# Reading a nanobody's interface with an acyl-CoA thioester hydrolase

The target, an acyl-CoA thioester hydrolase from Alphaproteobacteria: MSGLVTFVGVAHPWMCDVMGHMNVRHYAGMFDDASFQLLGHIAGKIPDDGFGWADVRSTTEYKQEVPAGDLLTIRSLVLKVGRSSITFRQMMVGSLDGELRAVNETTTVCFDKLARRSAELEPDMRVRAEKLLADYPAD

The starting nanobody: QVQLQESGGGLVQAGGSLRLSCVASGRTLSLDYMVWFRQAPGKERKFVAAIAKGVIDYAESVKGRFTISRDNAKNTVHLQMNSLKPEDTAVYYCHSYDPESDNAYWGKGTQVTVSS

Here is the predicted structure of the unmutated complex.
């Protein structure tokens, strides 16, 4: 399975509904945690008073239910690197079987908090993002 | 009208060396951001090495064997490939990005074949 490991966790019973399956809010929380790991790797730093990320689009597709006690791994890869944006894919799989549980695709924008506008990706960030490209479009 | 041109590919025995070059054809003001990718038969295009202002980086599979460098006087980027392995067989593409125009540029590729 390709991609950077950005989350490892467990579907605890308290995360599950009466049917014994993990609620969608916990998928969202785990994807959010994974996105912080990915973007921290790409940026080489965490957000501060002058620098951050702003998500502009996020889509999640649920492939299989996650039963209580399931072991989960999220792997992240980059799909596209724009001037100030990164589009990435996050694949939640079972840690033991490698089978896909859910997929998230998110576009985020590098943001200059002091100027209150998007900011161009620095060259080092662009290199680290492009290093994570799994499939670069030919055209 | 910027085009990138790779050269230096060819057939080489395992353990040998090749030096790839990437030069802009036509006019360009700067190639401050240059990345080599490669595509093996039936595989997706993968990162190899990058040189940019303040940054030099390599894919883990090529660290210590490949060296990327820039000749600013000739507006050329080189990829010195030593200790070549059959797994290095691929078409090698150079890639540049110009933030002023928000344009990405790709070369047509040069074939590297490493025989055992």
């Amino acid at each position: 399975m390709s991609g950077l490991v950005t989350f490892v966790g467990v579907a605890h019973p308290w995360m599950c509904d009466v049917m014994g399956h993990m609620n969608v809010r916990h998928y969202a929380g785990m994807f959010d945690d994974a996105s912080f790991q990915l973007l921290g790797h790409i940026a080489g730093k965490i957000p501060d008073d002058g620098f951050g990320w702003a998500d502009v689009r996020s889509t999640t597709e649920y492939k299989q239910e996650v039963p209580a006690g399931d072991l989960l791994t999220i792997r992240s890869l980059v799909l596209k690197v724009g001037r100030s944006s990164i589009t990435f894919r996050q694949m939640m799989v079972g840690s033991l079987d490698g089978e896909l549980r859910a997929v998230n695709e998110t576009t985020t924008v590098c943001f200059d908090k002091l100027a209150r506008r998007s900011a161009e990706l620095e060259p080092d960030m662009r290199v680290r993002a492009e290093k994570l490209l799994a499939d670069y479009p030919a055209d | 009208q910027v085009q990138l041109q790779e050269s230096g590919g060819g057939l080489v025995q395992a353990g040998g060396s090749l030096r790839l070059s990437c030069v802009a054809s036509g006019r360009t003001l700067s190639l401050d951001y240059m990345v080599w990718f490669r595509q093996a038969p039936g595989k997706e295009r993968k990162f190899v090495a990058a040189i940019a202002k303040g940054v030099i980086d390599y894919a883990e599979s090529v660290k210590g064997r490949f060296t990327i460098s820039r000749d600013n006087a000739k507006n050329t980027v080189h990829l010195q490939m030593n200790s070549l392995k059959p797994e290095d067989t691929a078409v090698y593409y150079c890639h540049s990005y110009d933030p002023e125009s928000d344009n990405a540029y790709w070369g047509k590729g040069t074939q590297v074949t490493v025989s055992s």

The site centres on a target helix bearing Pro123, Arg126, Val127, Glu130 and Lys131, flanked by loops carrying Arg83 and Leu133. Numbering is sequential along each chain, not by an antibody scheme. Every structure and effect on binding here is a computed judgement of a modelled interface, not a measurement.

Each mutant is compared with the parent sequence, the best design so far.

## The helix face and CDR3

Problem: What do A50L in CDR2 and S101V in CDR3 do together?

Solution: Computed binding goes down sharply, and the parent sequence stays. The mutant cannot be placed reliably. Binder Ala50 rests against target Val127, whereas Ser101 has no lasting contact, so crowding by leucine is a plausible but unisolated cause.

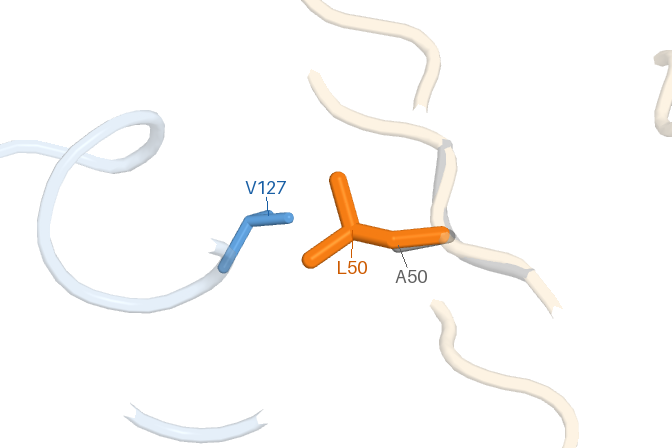
A50L on the parent's pose beside target Val127, with the old side chain gray, the new one orange and target residues blue. Each close-up shows one of several predicted models, with close polar atoms joined by dashes; the text follows the consensus of the predictions, so the two can differ.

Problem: How does M34V in CDR1 fare with P99S in CDR3?

Solution: The mutant is predicted to bind better and becomes the parent sequence. Binder Pro99's backbone hydrogen bond to target Arg83 gives way to a Ser99 bond with target Glu120. Binder Tyr33 also gains a bond to target Val127's backbone. Residue 34 has no consistent contact either way, but neither change can be credited alone.

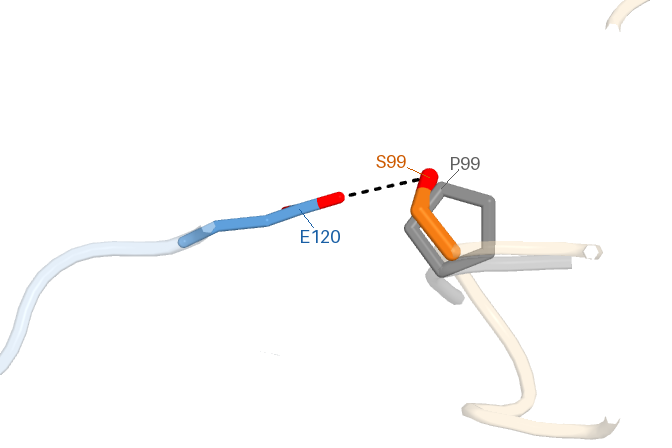
P99S with target Glu120.

Problem: What follows from H95D and S99D, both in CDR3?

Solution: This mutant is far inferior by the score and is dropped. No dependable pose emerges. In the parent, binder His95 and Ser99 hydrogen-bond to target Glu130 and Glu120 respectively, so each aspartate would probably face a repelling negative charge.

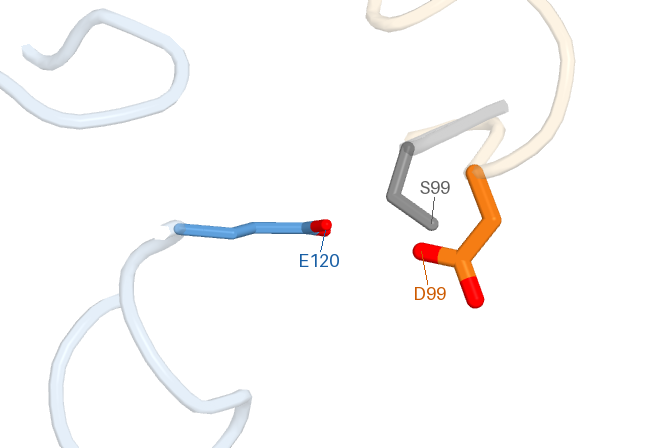
S99D on the parent's pose, with target Glu120.

## CDR2 and the Pro123 end of the helix

Problem: What does A52N in CDR2 do alone?

Solution: It is predicted to bind much worse and is not kept. Binder Ala52 only grazes target Pro123, while asparagine lies against it and hydrogen-bonds to its backbone. However, binder Tyr33 and Val55 lose their hold on target Val127, which may outweigh the new bond.

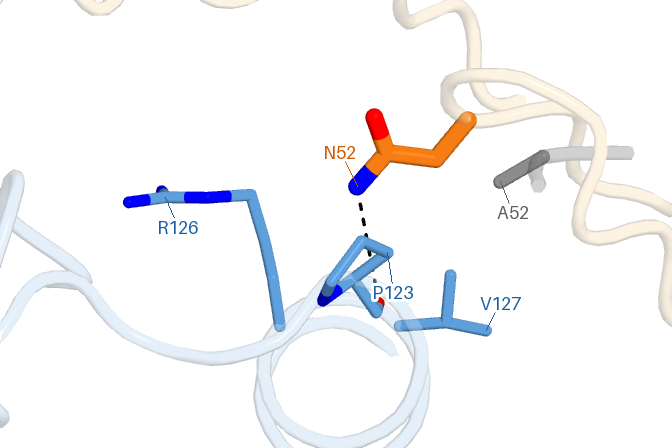
A52N with target Pro123, Arg126 and Val127.

Problem: What if A52N is paired with Y33S in CDR1?

Solution: Computed binding goes up, and both changes enter the parent sequence. Binder Asn52 again bonds to target Pro123's backbone. Ser33 gives up tyrosine's packing on the helix but keeps the hydrogen bond to target Glu130, and binder Val35 and Glu44 gain contacts with target Glu130 and Ser2. Only Y33S separates this mutant from the previous one, suggesting that Asn52 needs a smaller residue at 33.

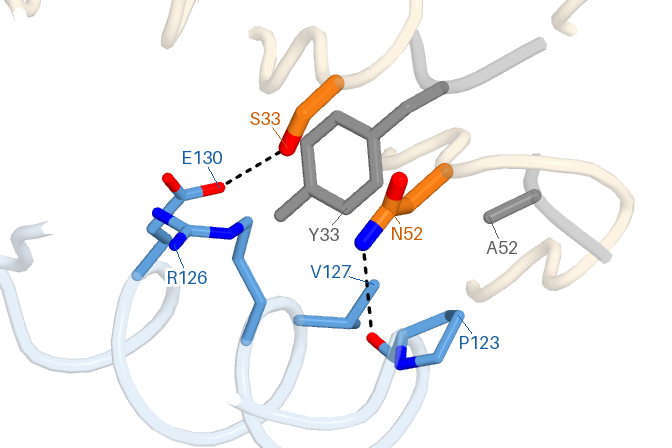
Y33S and A52N with target Pro123, Arg126, Val127 and Glu130.

Problem: How do A50V and V55M affect CDR2?

Solution: The mutant is inferior by the score, so the parent sequence stands. Both larger residues keep their target partners, Val127 for position 50 and Pro123 and Asp124 for position 55. Binder Asn52 loses its bond and packing with Pro123, perhaps displaced by the added bulk.

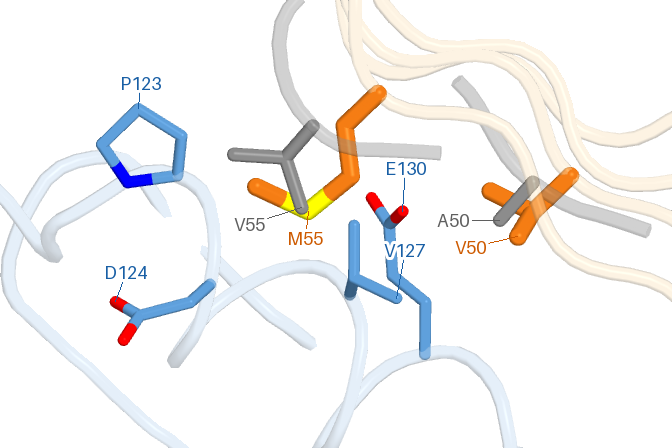
A50V and V55M with target Pro123, Asp124, Val127 and Glu130.

Problem: What about V55E in CDR2 with E100L in CDR3?

Solution: Computed binding is about level, and neither change is kept. Binder Glu55 lies against target Pro123 and Asp124 as valine does, and residue 100 merely brushes target Arg83 in either form. Both positions appear tolerant, though opposing effects could cancel.

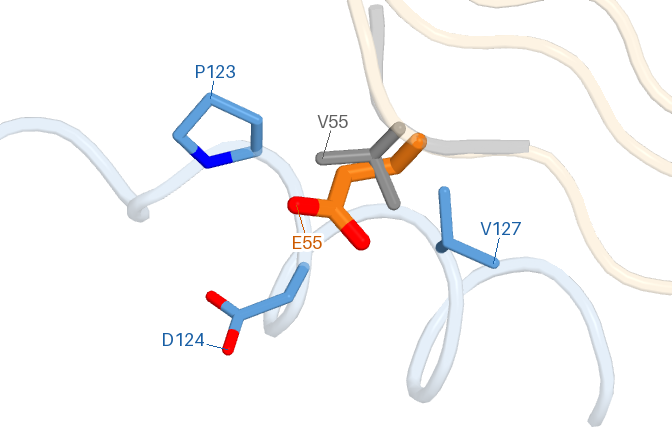
V55E with target Pro123, Asp124 and Val127.

## CDR1 and the middle of the helix

Problem: What comes of T28S in CDR1?

Solution: The mutant is superior by the score and becomes the parent sequence. Neither residue touches the target consistently, although binder Val55 regains contact with target Val127. The contacts do not explain how removing this methyl group helps.

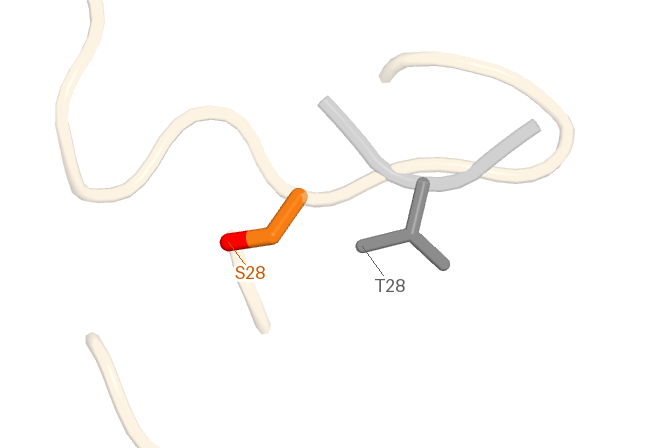
T28S, with the old binder laid onto the new pose and no target residue close enough to draw.

Problem: How does S33F fare with D102E in CDR3?

Solution: The pair is predicted to bind worse and is set aside. Binder Phe33 presses against target Arg126 and Glu130 but cannot make serine's hydrogen bond to Glu130. Binder Glu102 still touches target Arg83, yet the bonds from residues 99 and 102 to that arginine disappear. Either change could be responsible.

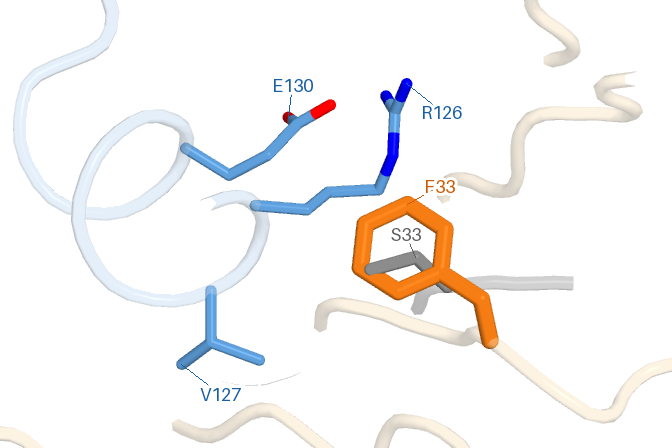
S33F with target Arg126, Val127 and Glu130.

Problem: What does V35N do?

Solution: Computed binding hardly moves, and the parent sequence keeps valine. Binder Asn35 replaces packing against target Glu130 with a hydrogen bond, while binder Trp106 loses contact with target Leu133. Gain and loss may balance.

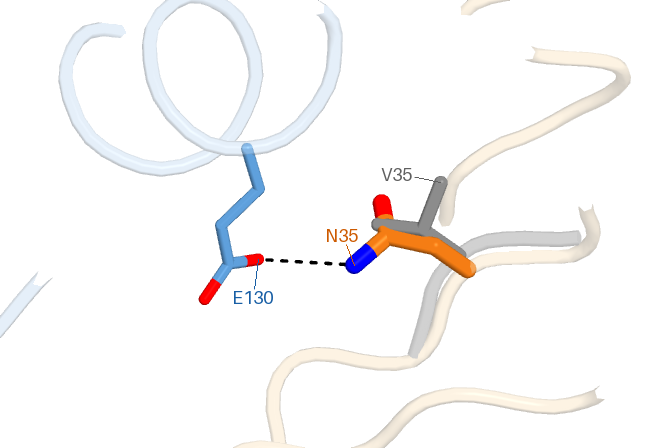
V35N with target Glu130.

## Polar contacts across the site

Problem: What is the effect of S99Q in CDR3?

Solution: The mutant is roughly equal by the score and is not adopted. Binder Ser99 by now bonds to target Arg83 through its backbone. Glutamine keeps that bond and adds one to target Glu120, whose value may be offset by the cost of fixing a flexible side chain.

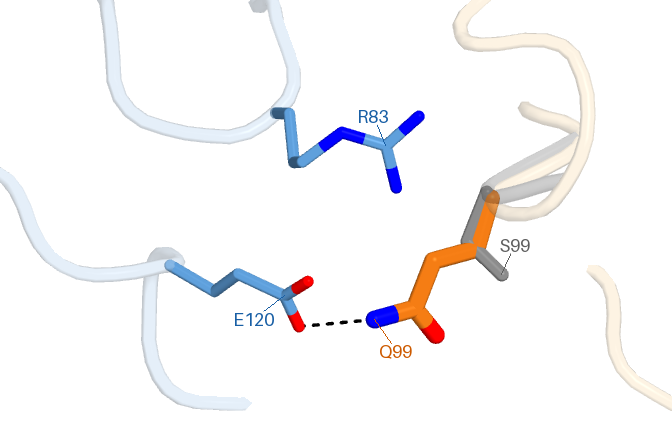
S99Q with target Arg83 and Glu120.

Problem: What follows from D57N in CDR2?

Solution: Computed binding goes down steeply, and the change is discarded. No reliable pose remains. Binder Asp57 forms a salt bridge with target Lys131, and asparagine has nearly the same shape without the charge, so the charge probably matters.

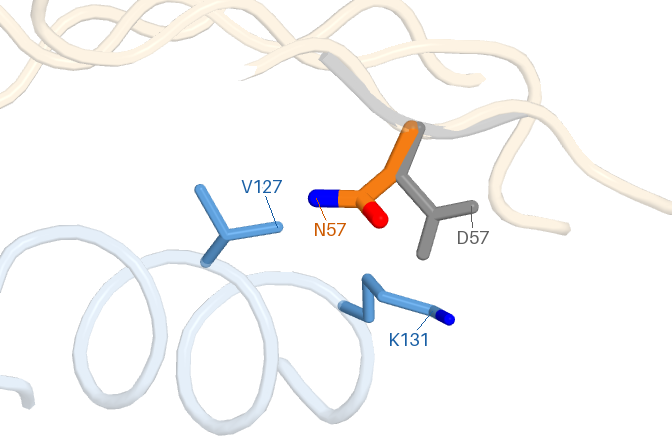
D57N on the parent's pose, with target Val127 and Lys131.

Problem: How does S33R fare alongside D102E?

Solution: The mutant is far inferior by the score, and the parent sequence stays. Its placement is uncertain. D102E costs less when paired with Phe33, which implicates binder Arg33. Although arginine could pair with target Glu130, it may be too long here and be repelled by target Arg126.

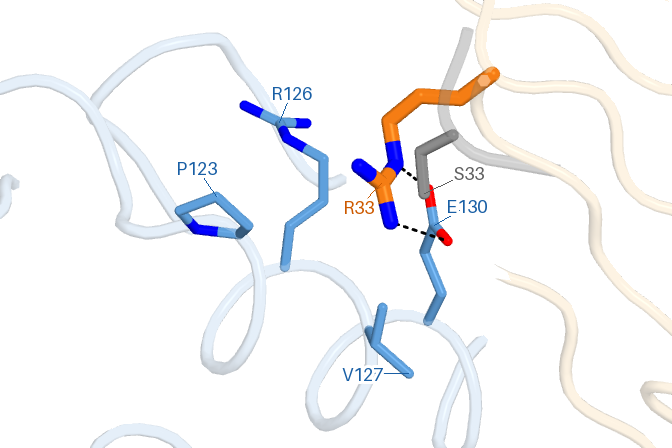
S33R with target Pro123, Arg126, Val127 and Glu130.

Problem: What does S33H do by itself?

Solution: It is predicted to bind far worse and is dropped. Like serine, binder His33 touches target Arg126 and bonds to Glu130, but binder Val55 and Trp106 lose contact with target Val127 and Leu133. The ring may shift the nanobody, so the hydrogen bond alone seems insufficient.

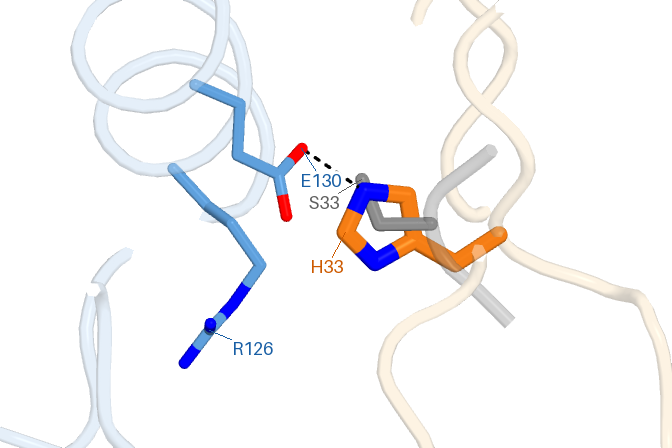
S33H with target Arg126 and Glu130.

Problem: What happens with Y97T and S99Y in CDR3?

Solution: Computed binding goes down a long way, leaving the parent sequence in place. Binder Tyr97 lies against target Gly82 and Arg126 and bonds to Arg83's backbone, whereas the short threonine bonds to target Glu130 instead. Binder Tyr99 trades the backbone bond to Arg83 for packing on target Glu120. Together they probably loosen the grip on the Arg83 loop.

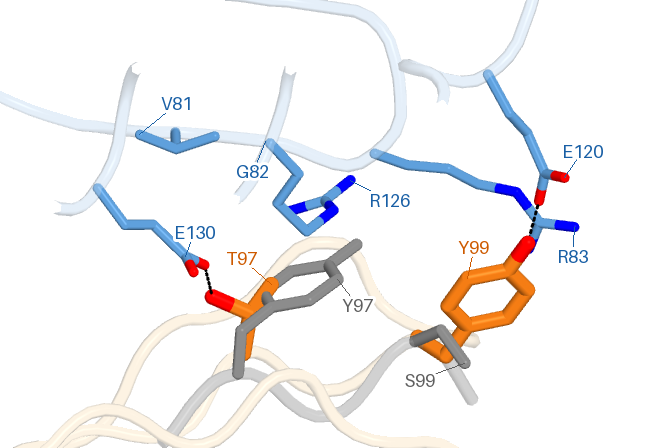
Y97T and S99Y with target Gly82, Arg83, Glu120, Arg126 and Glu130.

Problem: How do N52M and S99A compare with the parent?

Solution: They are predicted to bind worse and are not retained. Binder Ala99 preserves the backbone bond to target Arg83. Binder Met52 touches target Pro123 and Arg126 but lacks asparagine's bond to Pro123 and its contact with Val127, making it the likelier cause.

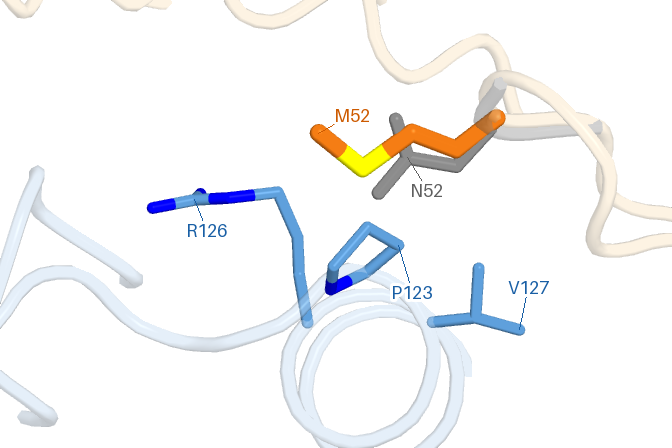
N52M with target Pro123, Arg126 and Val127.

Problem: What results from S33D with D57T?

Solution: The mutant is greatly inferior by the score and is discarded. It has no trustworthy pose. Binder Asp33 would put negative charge beside target Glu130, and Thr57 cannot form the salt bridge to target Lys131. Either could suffice.

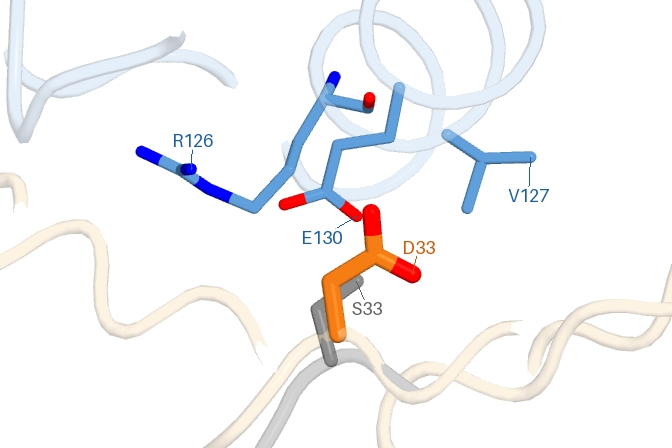
S33D on the parent's pose, with target Arg126, Val127 and Glu130.

## What this target wants

The best design carries T28S, Y33S, M34V, A52N and P99S, and is predicted to bind far better than the start, with a confidently modelled interface.

Its sequence: QVQLQESGGGLVQAGGSLRLSCVASGRSLSLDSVVWFRQAPGKERKFVAAINKGVIDYAESVKGRFTISRDNAKNTVHLQMNSLKPEDTAVYYCHSYDSESDNAYWGKGTQVTVSS

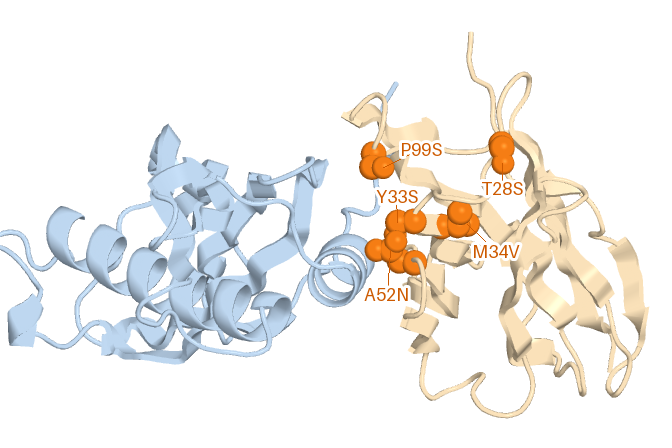
The final complex, with the target pale blue, the binder pale orange and side chains that differ from the start as orange spheres.

The predictions favor a negative charge at binder position 57 for target Lys131, and small Ser33 at target Glu130 combined with Asn52 at the Pro123 backbone. They also favor keeping compact Ala50 against target Val127, His95 by Glu130, and Tyr97 and Asp102 at the Arg83 loop, though these are only tested in paired changes. Framework residues Phe37, Phe47 and Trp106, never varied, cover target Lys131 and Leu133. Ser28 is favored for reasons that remain unclear.

Binder positions 35, 55, 99 and 100 appear to accept some variety. The predictions argue against bulk at 33 beside Asn52 and against losing the charge at 57, and less certainly against enlarging 50 or placing acids opposite the target's glutamates. An extra hydrogen bond is no guarantee of a predicted gain, especially when packing elsewhere is lost.